Antibody Fv variants against HbmJ

The target was HbmJ, a methoxymalonate biosynthesis protein from actinomycetes. The sequence used may represent one domain of it.

Target sequence: MTIEQETGEAVATPAGIEEQLVSYLEERTKARVTPDQDLFRSGVVSSMFAMELIVYLEKEYQVSIAGGDLKLDNFRSVAAMTSLLLRLRGSSDAVGDA

Starting Fv: VH: QVQLVQSGAEVKKPGASVKVSCKASGYTFTGYIIHWVRQAPGQGLEWVGWINLIDGRTFYAQKFRGRVTMTRDTSISTAYMELSRLRSDDTAVYYCARDPQEGYLIADYFDPWGRGTLVTVSS VL: QAVLTQPPSVSGAPGQRVTISCTGSSSNIGAGSDVHWYQQLPGTAPKLLIYENNELPSGVPDRFSGSKSGTSASLAITGLQAEDEADYYCQSFDDSNNGPVFGGGTQLTVL

Computed backbone of the complex, before any changes:
């Protein structure tokens, strides 16, 4: 097993995803972020920043976020986004040849 | 005053189409998602779908996919819902309602609501 | 059939307390989805009454309150008034339908 952090196994852990998302948000917003913090009520994520966040998540985790997955609750905290990403990657785990 | 003003009542025959309009005032139209919800006479509420007014993306309830089209004209702050191949059980009041979450995400509750547009489908 | 279950009707006398239940499943309320409530006066559009389980919009009197536990939610109305006579709908998000779902509605009569 290489220590490359871009493999599906390396980024599949909830803690690894949470750490990466906390780091991303703290860098972009310059605010302290905890995994359970409400990112919208606290003002860490504005509605305008949300589009950048969705694009980041889609590219970084190779998932598609559309339709009902755009509900605010999926993005309300780092913990919620982690759960969303694990669900979306799990539903795509049968894709072997693309 | 945040208001959603809907077009007037329509009477249609089975097989026809109807296009209902929803004009927003008192807020930045493109900053919010618009939902459509219907209510058959004497019945409960049924969600039809939503449209993102910034980019025109839509998401429809499965029951309506293939028959509903939602569009918008940002120059006149108006959203539209078109329902085709009408049946008698499409008779309902059709409401537009604003999703109160500004931006691209969706709160999935409704405030405010338009006053509704009655669509009657009868031969 | 409505996805969320509400009693078809409830009644109370002026000044009394009434509750309206809203029962969901593991795919909606039981999955942690918030519950919202709407009041629909006769001949009018629904009006947001409670959002995010227990939050009151501006202008809604605090004699209205909401709660959620497990797979169910409840709307409580204290100090019942004649003007409260209306239909009440609960609403949540359902993972199986991937969208908003409503209760069947409860007709409140003030006797």

The site combined hydrophobic helix residues (Phe40, Ala50, Met51, Ile54, Leu70, Leu72, Phe75), a glycine pair (Gly67, Gly68) and charged side chains (Arg41, Lys71, Asp73, Arg76). Antibody residues are labelled heavy-chain or light-chain and numbered sequentially along each chain. Nothing was measured, and all structures and outcomes came from prediction. Each candidate was compared with its parent, the best design up to that point.

1. Changing heavy-chain phenylalanine 59 to tyrosine and heavy-chain tyrosine 104 to arginine sent computed binding sharply down. In the parent, Phe59 lay against target Gly67 and Gly68, and Tyr104 against target Met51. The candidate could not be placed reliably. A positive charge may have suited the methionine surface poorly, but the added hydroxyl at 59 could also have contributed.

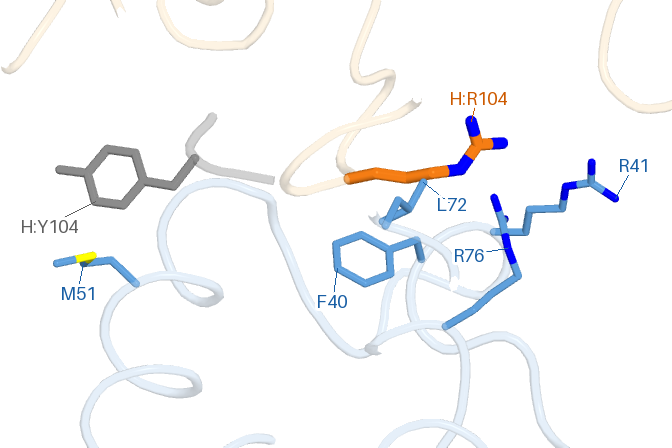
Heavy-chain tyrosine 104 (gray) to arginine (orange), overlaid on the parent's pose, with target Phe40, Arg41, Met51, Leu72 and Arg76 in blue. The close-ups each come from a single predicted structure, whose polar contacts are dashed; the text counts only contacts that most of the models share.

2. With heavy-chain glycine 103 to glutamine and light-chain aspartate 95 to serine, the candidate greatly underperformed in silico. Gly103 had made no stable contact, whereas Asp95 had formed a salt bridge with target Lys71. No dependable pose emerged. Serine cannot supply that charge, and replacing glycine may have restricted the CDR-H3 backbone.

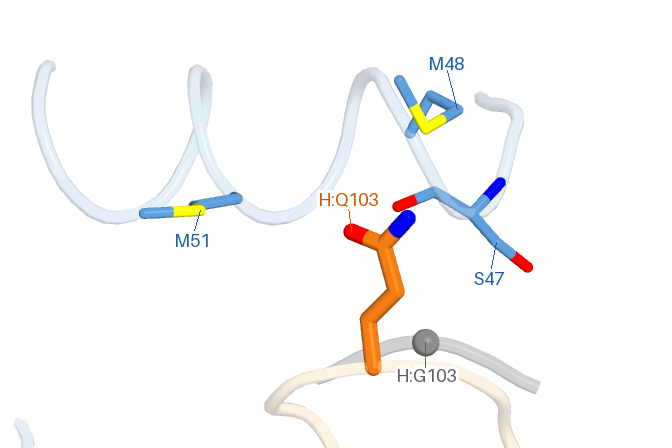
Heavy-chain glycine 103 to glutamine, with target Ser47, Met48 and Met51.

3. Computed binding went up with heavy-chain isoleucine 106 to valine and light-chain asparagine 98 to glycine, and both were carried forward. Valine kept the backbone hydrogen bonds to target Leu70 and Leu72, as well as the packing against Leu70. Asn98 had rested on target Gly68, which glycine only grazed. Smaller residues may have eased the approach to this stretch, though neither change was tested alone.

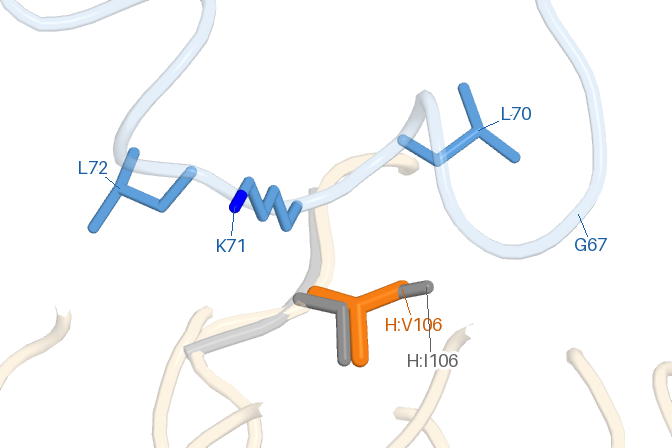
Heavy-chain isoleucine 106 to valine, with target Gly67, Leu70, Lys71 and Leu72.

4. The single change of heavy-chain aspartate 108 to asparagine outperformed the parent in silico and was kept. Both side chains only brushed target Lys71. The change removed a negative charge while preserving shape, but the contacts did not explain why that helped near a lysine.

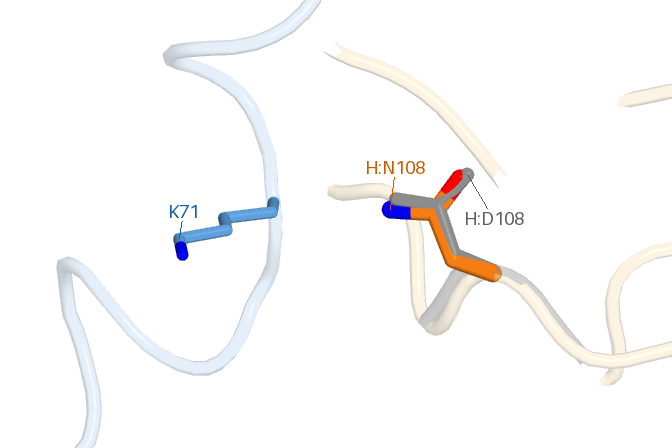
Heavy-chain aspartate 108 to asparagine, with target Lys71.

5. Heavy-chain tyrosine 104 to arginine, paired with light-chain aspartate 95 to glutamate, brought computed binding far down. The parent residues had contacted target Met51 and Lys71, respectively, and the new pose was uncertain. Glutamate retained the charge but had a longer reach. A second large drop involving Arg104 cast suspicion on it without isolating it.

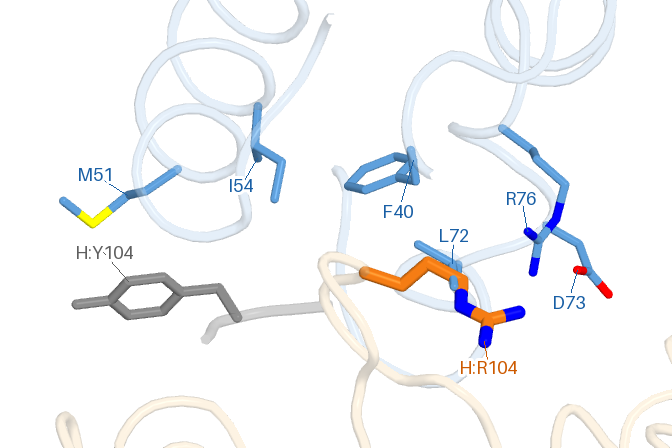
Heavy-chain tyrosine 104 to arginine, overlaid on the parent's pose, with target Phe40, Met51, Ile54, Leu72, Asp73 and Arg76.

6. The candidate with heavy-chain glutamate 102 to asparagine and light-chain glycine 98 to leucine underperformed in silico by a wide margin. Position 102 stayed in marginal contact with target Ser47, while Leu98 skimmed target Asp69 as well as Gly68. These small shifts explained little. Bulk beside the glycine pair or the lost negative charge might have mattered.

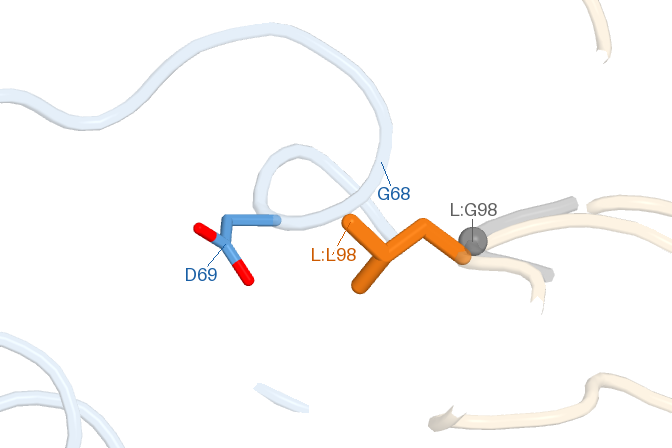
Light-chain glycine 98 to leucine, with target Gly68 and Asp69.

7. After heavy-chain leucine 105 to valine and heavy-chain valine 106 to isoleucine, computed binding went down. Leu105 had nestled among target Phe40, Ala50, Ile54, Leu70, Leu72 and Phe75, and valine no longer reached Ala50, Ile54 or Leu70. Position 106 kept its contacts, and heavy-chain Glu102 settled against target Ser47. An underfilled hydrophobic pocket seemed the likeliest cause.

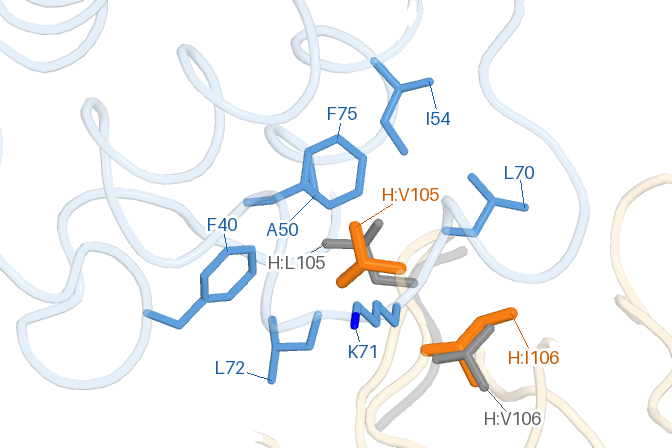
Heavy-chain leucine 105 to valine and valine 106 to isoleucine, with target Phe40, Ala50, Ile54, Leu70, Lys71, Leu72 and Phe75.

8. On its own, heavy-chain tryptophan 50 to leucine drove computed binding steeply down. This CDR-H2 tryptophan had covered target Gly67 and Leu70, and without it the complex was not modelled with confidence. Glycine leaves the backbone accessible to a broad, flat ring, a fit that the smaller, branched leucine probably could not reproduce.

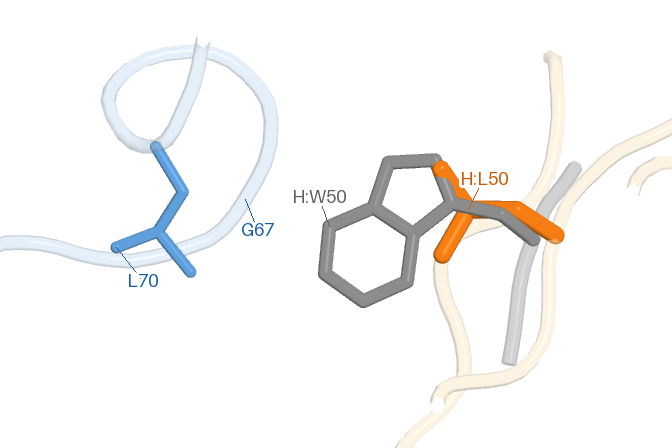
Heavy-chain tryptophan 50 to leucine, with target Gly67 and Leu70.

9. Combining light-chain glutamate 52 to aspartate with light-chain aspartate 95 to leucine gave a candidate that heavily underperformed in silico. Glu52 had formed salt bridges with target Arg41 and Arg76, and Asp95 with target Lys71. No trustworthy pose resulted. Leucine cannot pair with lysine's charge, and aspartate may have been too short to span the arginines.

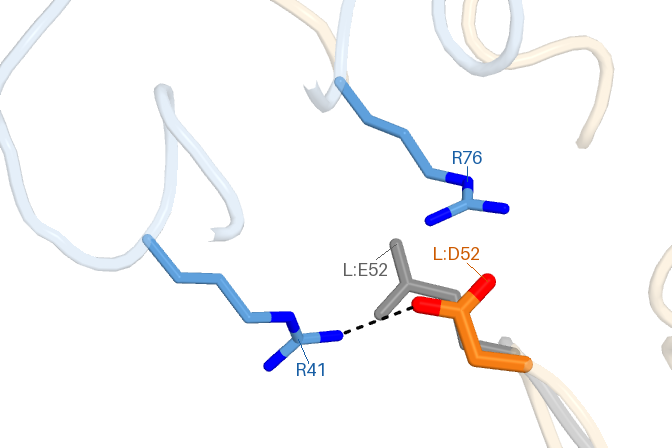
Light-chain glutamate 52 to aspartate, with target Arg41 and Arg76.

10. Heavy-chain valine 106 to alanine left computed binding about level, so the parent was retained. Alanine lost the packing against target Leu70 but preserved the backbone hydrogen bonds to Leu70 and Leu72. Heavy-chain Trp50 lost target Gly67 and Leu70, and heavy-chain Leu105 lost target Phe40. New contacts may have compensated: heavy-chain Arg57 and Tyr104 reached target Leu70, and the tyrosine also met target Ile54.

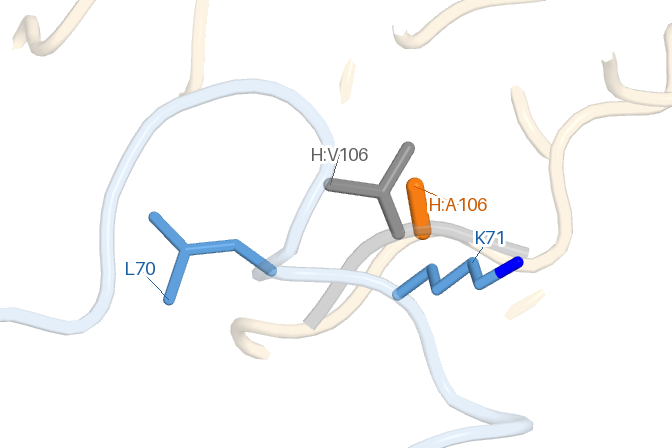
Heavy-chain valine 106 to alanine, with target Leu70 and Lys71.

11. With heavy-chain glycine 31 to asparagine and heavy-chain tyrosine 104 to valine, the candidate outperformed in silico and became the parent. Position 31, in CDR-H1, had no persistent contact before or after. Valine lay against target Met51, as tyrosine had. A compact nonpolar group may have fitted the methionine better, but the contacts did not show which change helped.

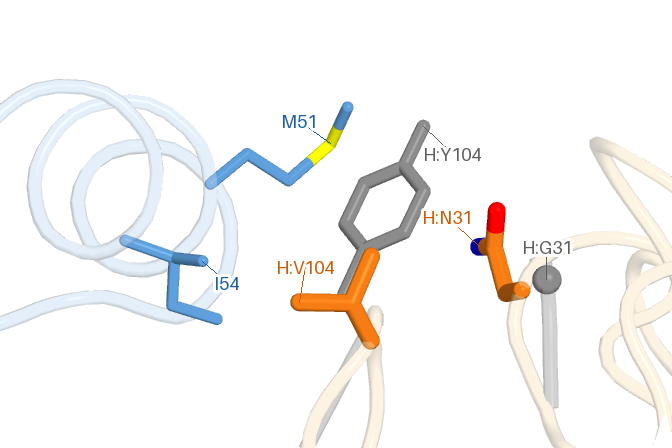
Heavy-chain tyrosine 104 to valine and glycine 31 to asparagine, with target Met51 and Ile54.

12. Heavy-chain phenylalanine 59 to threonine and heavy-chain valine 104 to tyrosine together took computed binding a long way down. Threonine kept contact with target Gly67 but lost Gly68, while position 104 stayed on target Met51. Both the loss of a flat ring over the glycines and the return to tyrosine could have contributed.

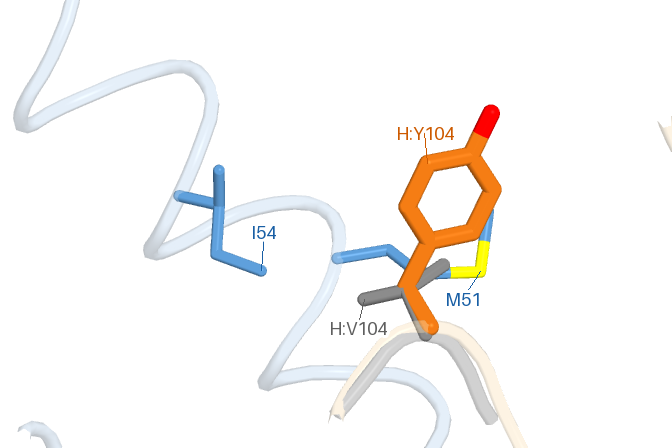
Heavy-chain valine 104 to tyrosine, with target Met51 and Ile54.

13. A candidate carrying heavy-chain glutamine 101 to leucine and heavy-chain valine 106 to isoleucine underperformed in silico. Position 101 still leaned on target Leu72, and position 106 kept its hydrogen bonds and packing, so the contacts offered no explanation. Candidates 3 and 7 were also consistent with a preference for valine over isoleucine, though each included another change.

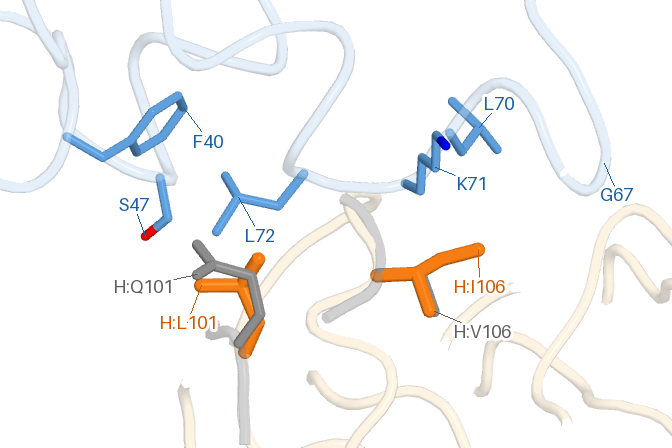
Heavy-chain glutamine 101 to leucine and valine 106 to isoleucine, with target Phe40, Ser47, Gly67, Leu70, Lys71 and Leu72.

14. Following heavy-chain tryptophan 50 to asparagine and heavy-chain glutamate 102 to histidine, computed binding went sharply down. Asparagine lost the contacts with target Gly67 and Leu70, while histidine sat more firmly against target Ser47 than glutamate had. Given candidate 8, the missing tryptophan was a plausible cause, although a cost at 102 could not be excluded.

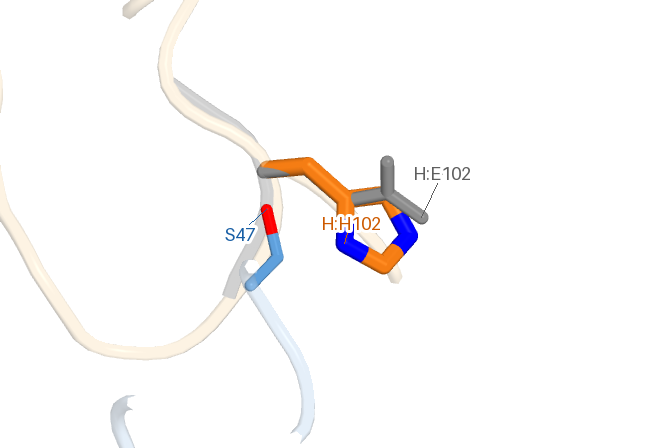
Heavy-chain glutamate 102 to histidine, with target Ser47.

15. Light-chain phenylalanine 93 to arginine underperformed the parent in silico. Both residues packed against target Lys71, and arginine added a hydrogen bond to the backbone of target Gly68. However, it put a positive charge beside the lysine, whose salt bridge with light-chain Asp95 disappeared. The electrostatic cost apparently outweighed the new bond.

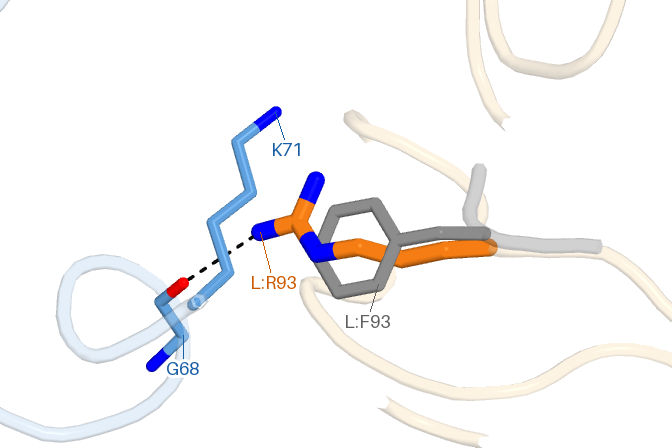
Light-chain phenylalanine 93 to arginine, with target Gly68 and Lys71.

16. With heavy-chain phenylalanine 59 to glutamine and heavy-chain leucine 105 to tryptophan, computed binding went far down. Phe59 had covered the target's glycine pair and Leu105 had occupied its hydrophobic pocket. The candidate's placement was too uncertain to assign contacts. Tryptophan may have been too large for the pocket, and glutamine offered the glycines no aromatic face.

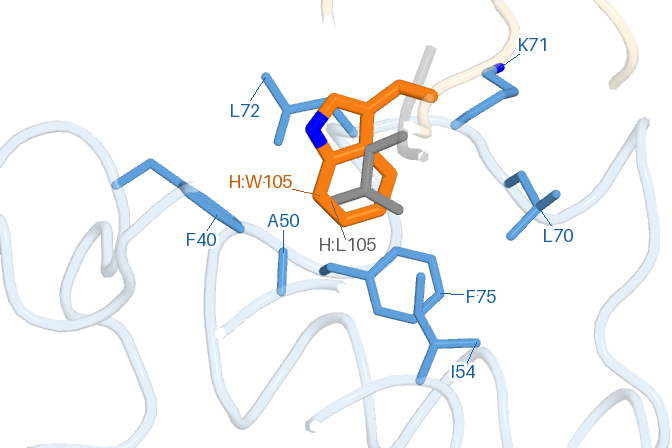
Heavy-chain leucine 105 to tryptophan, with target Phe40, Ala50, Ile54, Leu70, Lys71, Leu72 and Phe75.

Candidate 11 was the best overall, with a confidently modelled interface and computed binding far above the start. It carried heavy-chain Asn31, Val104, Val106 and Asn108, and light-chain Gly98.

Final Fv: VH: QVQLVQSGAEVKKPGASVKVSCKASGYTFTNYIIHWVRQAPGQGLEWVGWINLIDGRTFYAQKFRGRVTMTRDTSISTAYMELSRLRSDDTAVYYCARDPQEGVLVANYFDPWGRGTLVTVSS VL: QAVLTQPPSVSGAPGQRVTISCTGSSSNIGAGSDVHWYQQLPGTAPKLLIYENNELPSGVPDRFSGSKSGTSASLAITGLQAEDEADYYCQSFDDSNGGPVFGGGTQLTVL

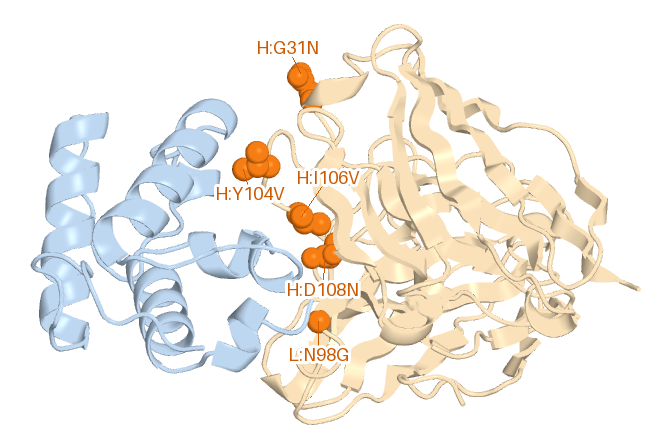
The final complex, with the target in pale blue, the Fv in pale orange and side chains that differ from the start as orange spheres.

The predictions favored an interface centered on CDR-H3, with heavy-chain Leu105 filling the hydrophobic pocket and the backbone of heavy-chain 106 bonded to target Leu70 and Leu72. Valine and alanine served about equally at 106. Heavy-chain Val104 on target Met51 and heavy-chain Gln101 on target Leu72 completed that patch, and neutral asparagine was preferred to aspartate at heavy-chain 108. Around the target's glycine pair, the favored designs had aromatic rings at heavy-chain 50 and 59 and glycine at light-chain 98. They met the target's basic residues with acids: light-chain Glu52 for Arg41 and Arg76, and light-chain Asp95, alongside light-chain Phe93, for Lys71.

The clearest predicted changes to avoid were replacing heavy-chain Trp50 with a smaller, nonaromatic residue and placing a positive charge beside target Lys71. Paired changes argued more tentatively against resizing heavy-chain Leu105, replacing heavy-chain Phe59 or Glu102, putting arginine at heavy-chain 104, adding bulk at light-chain 98, or disturbing the light-chain salt bridges.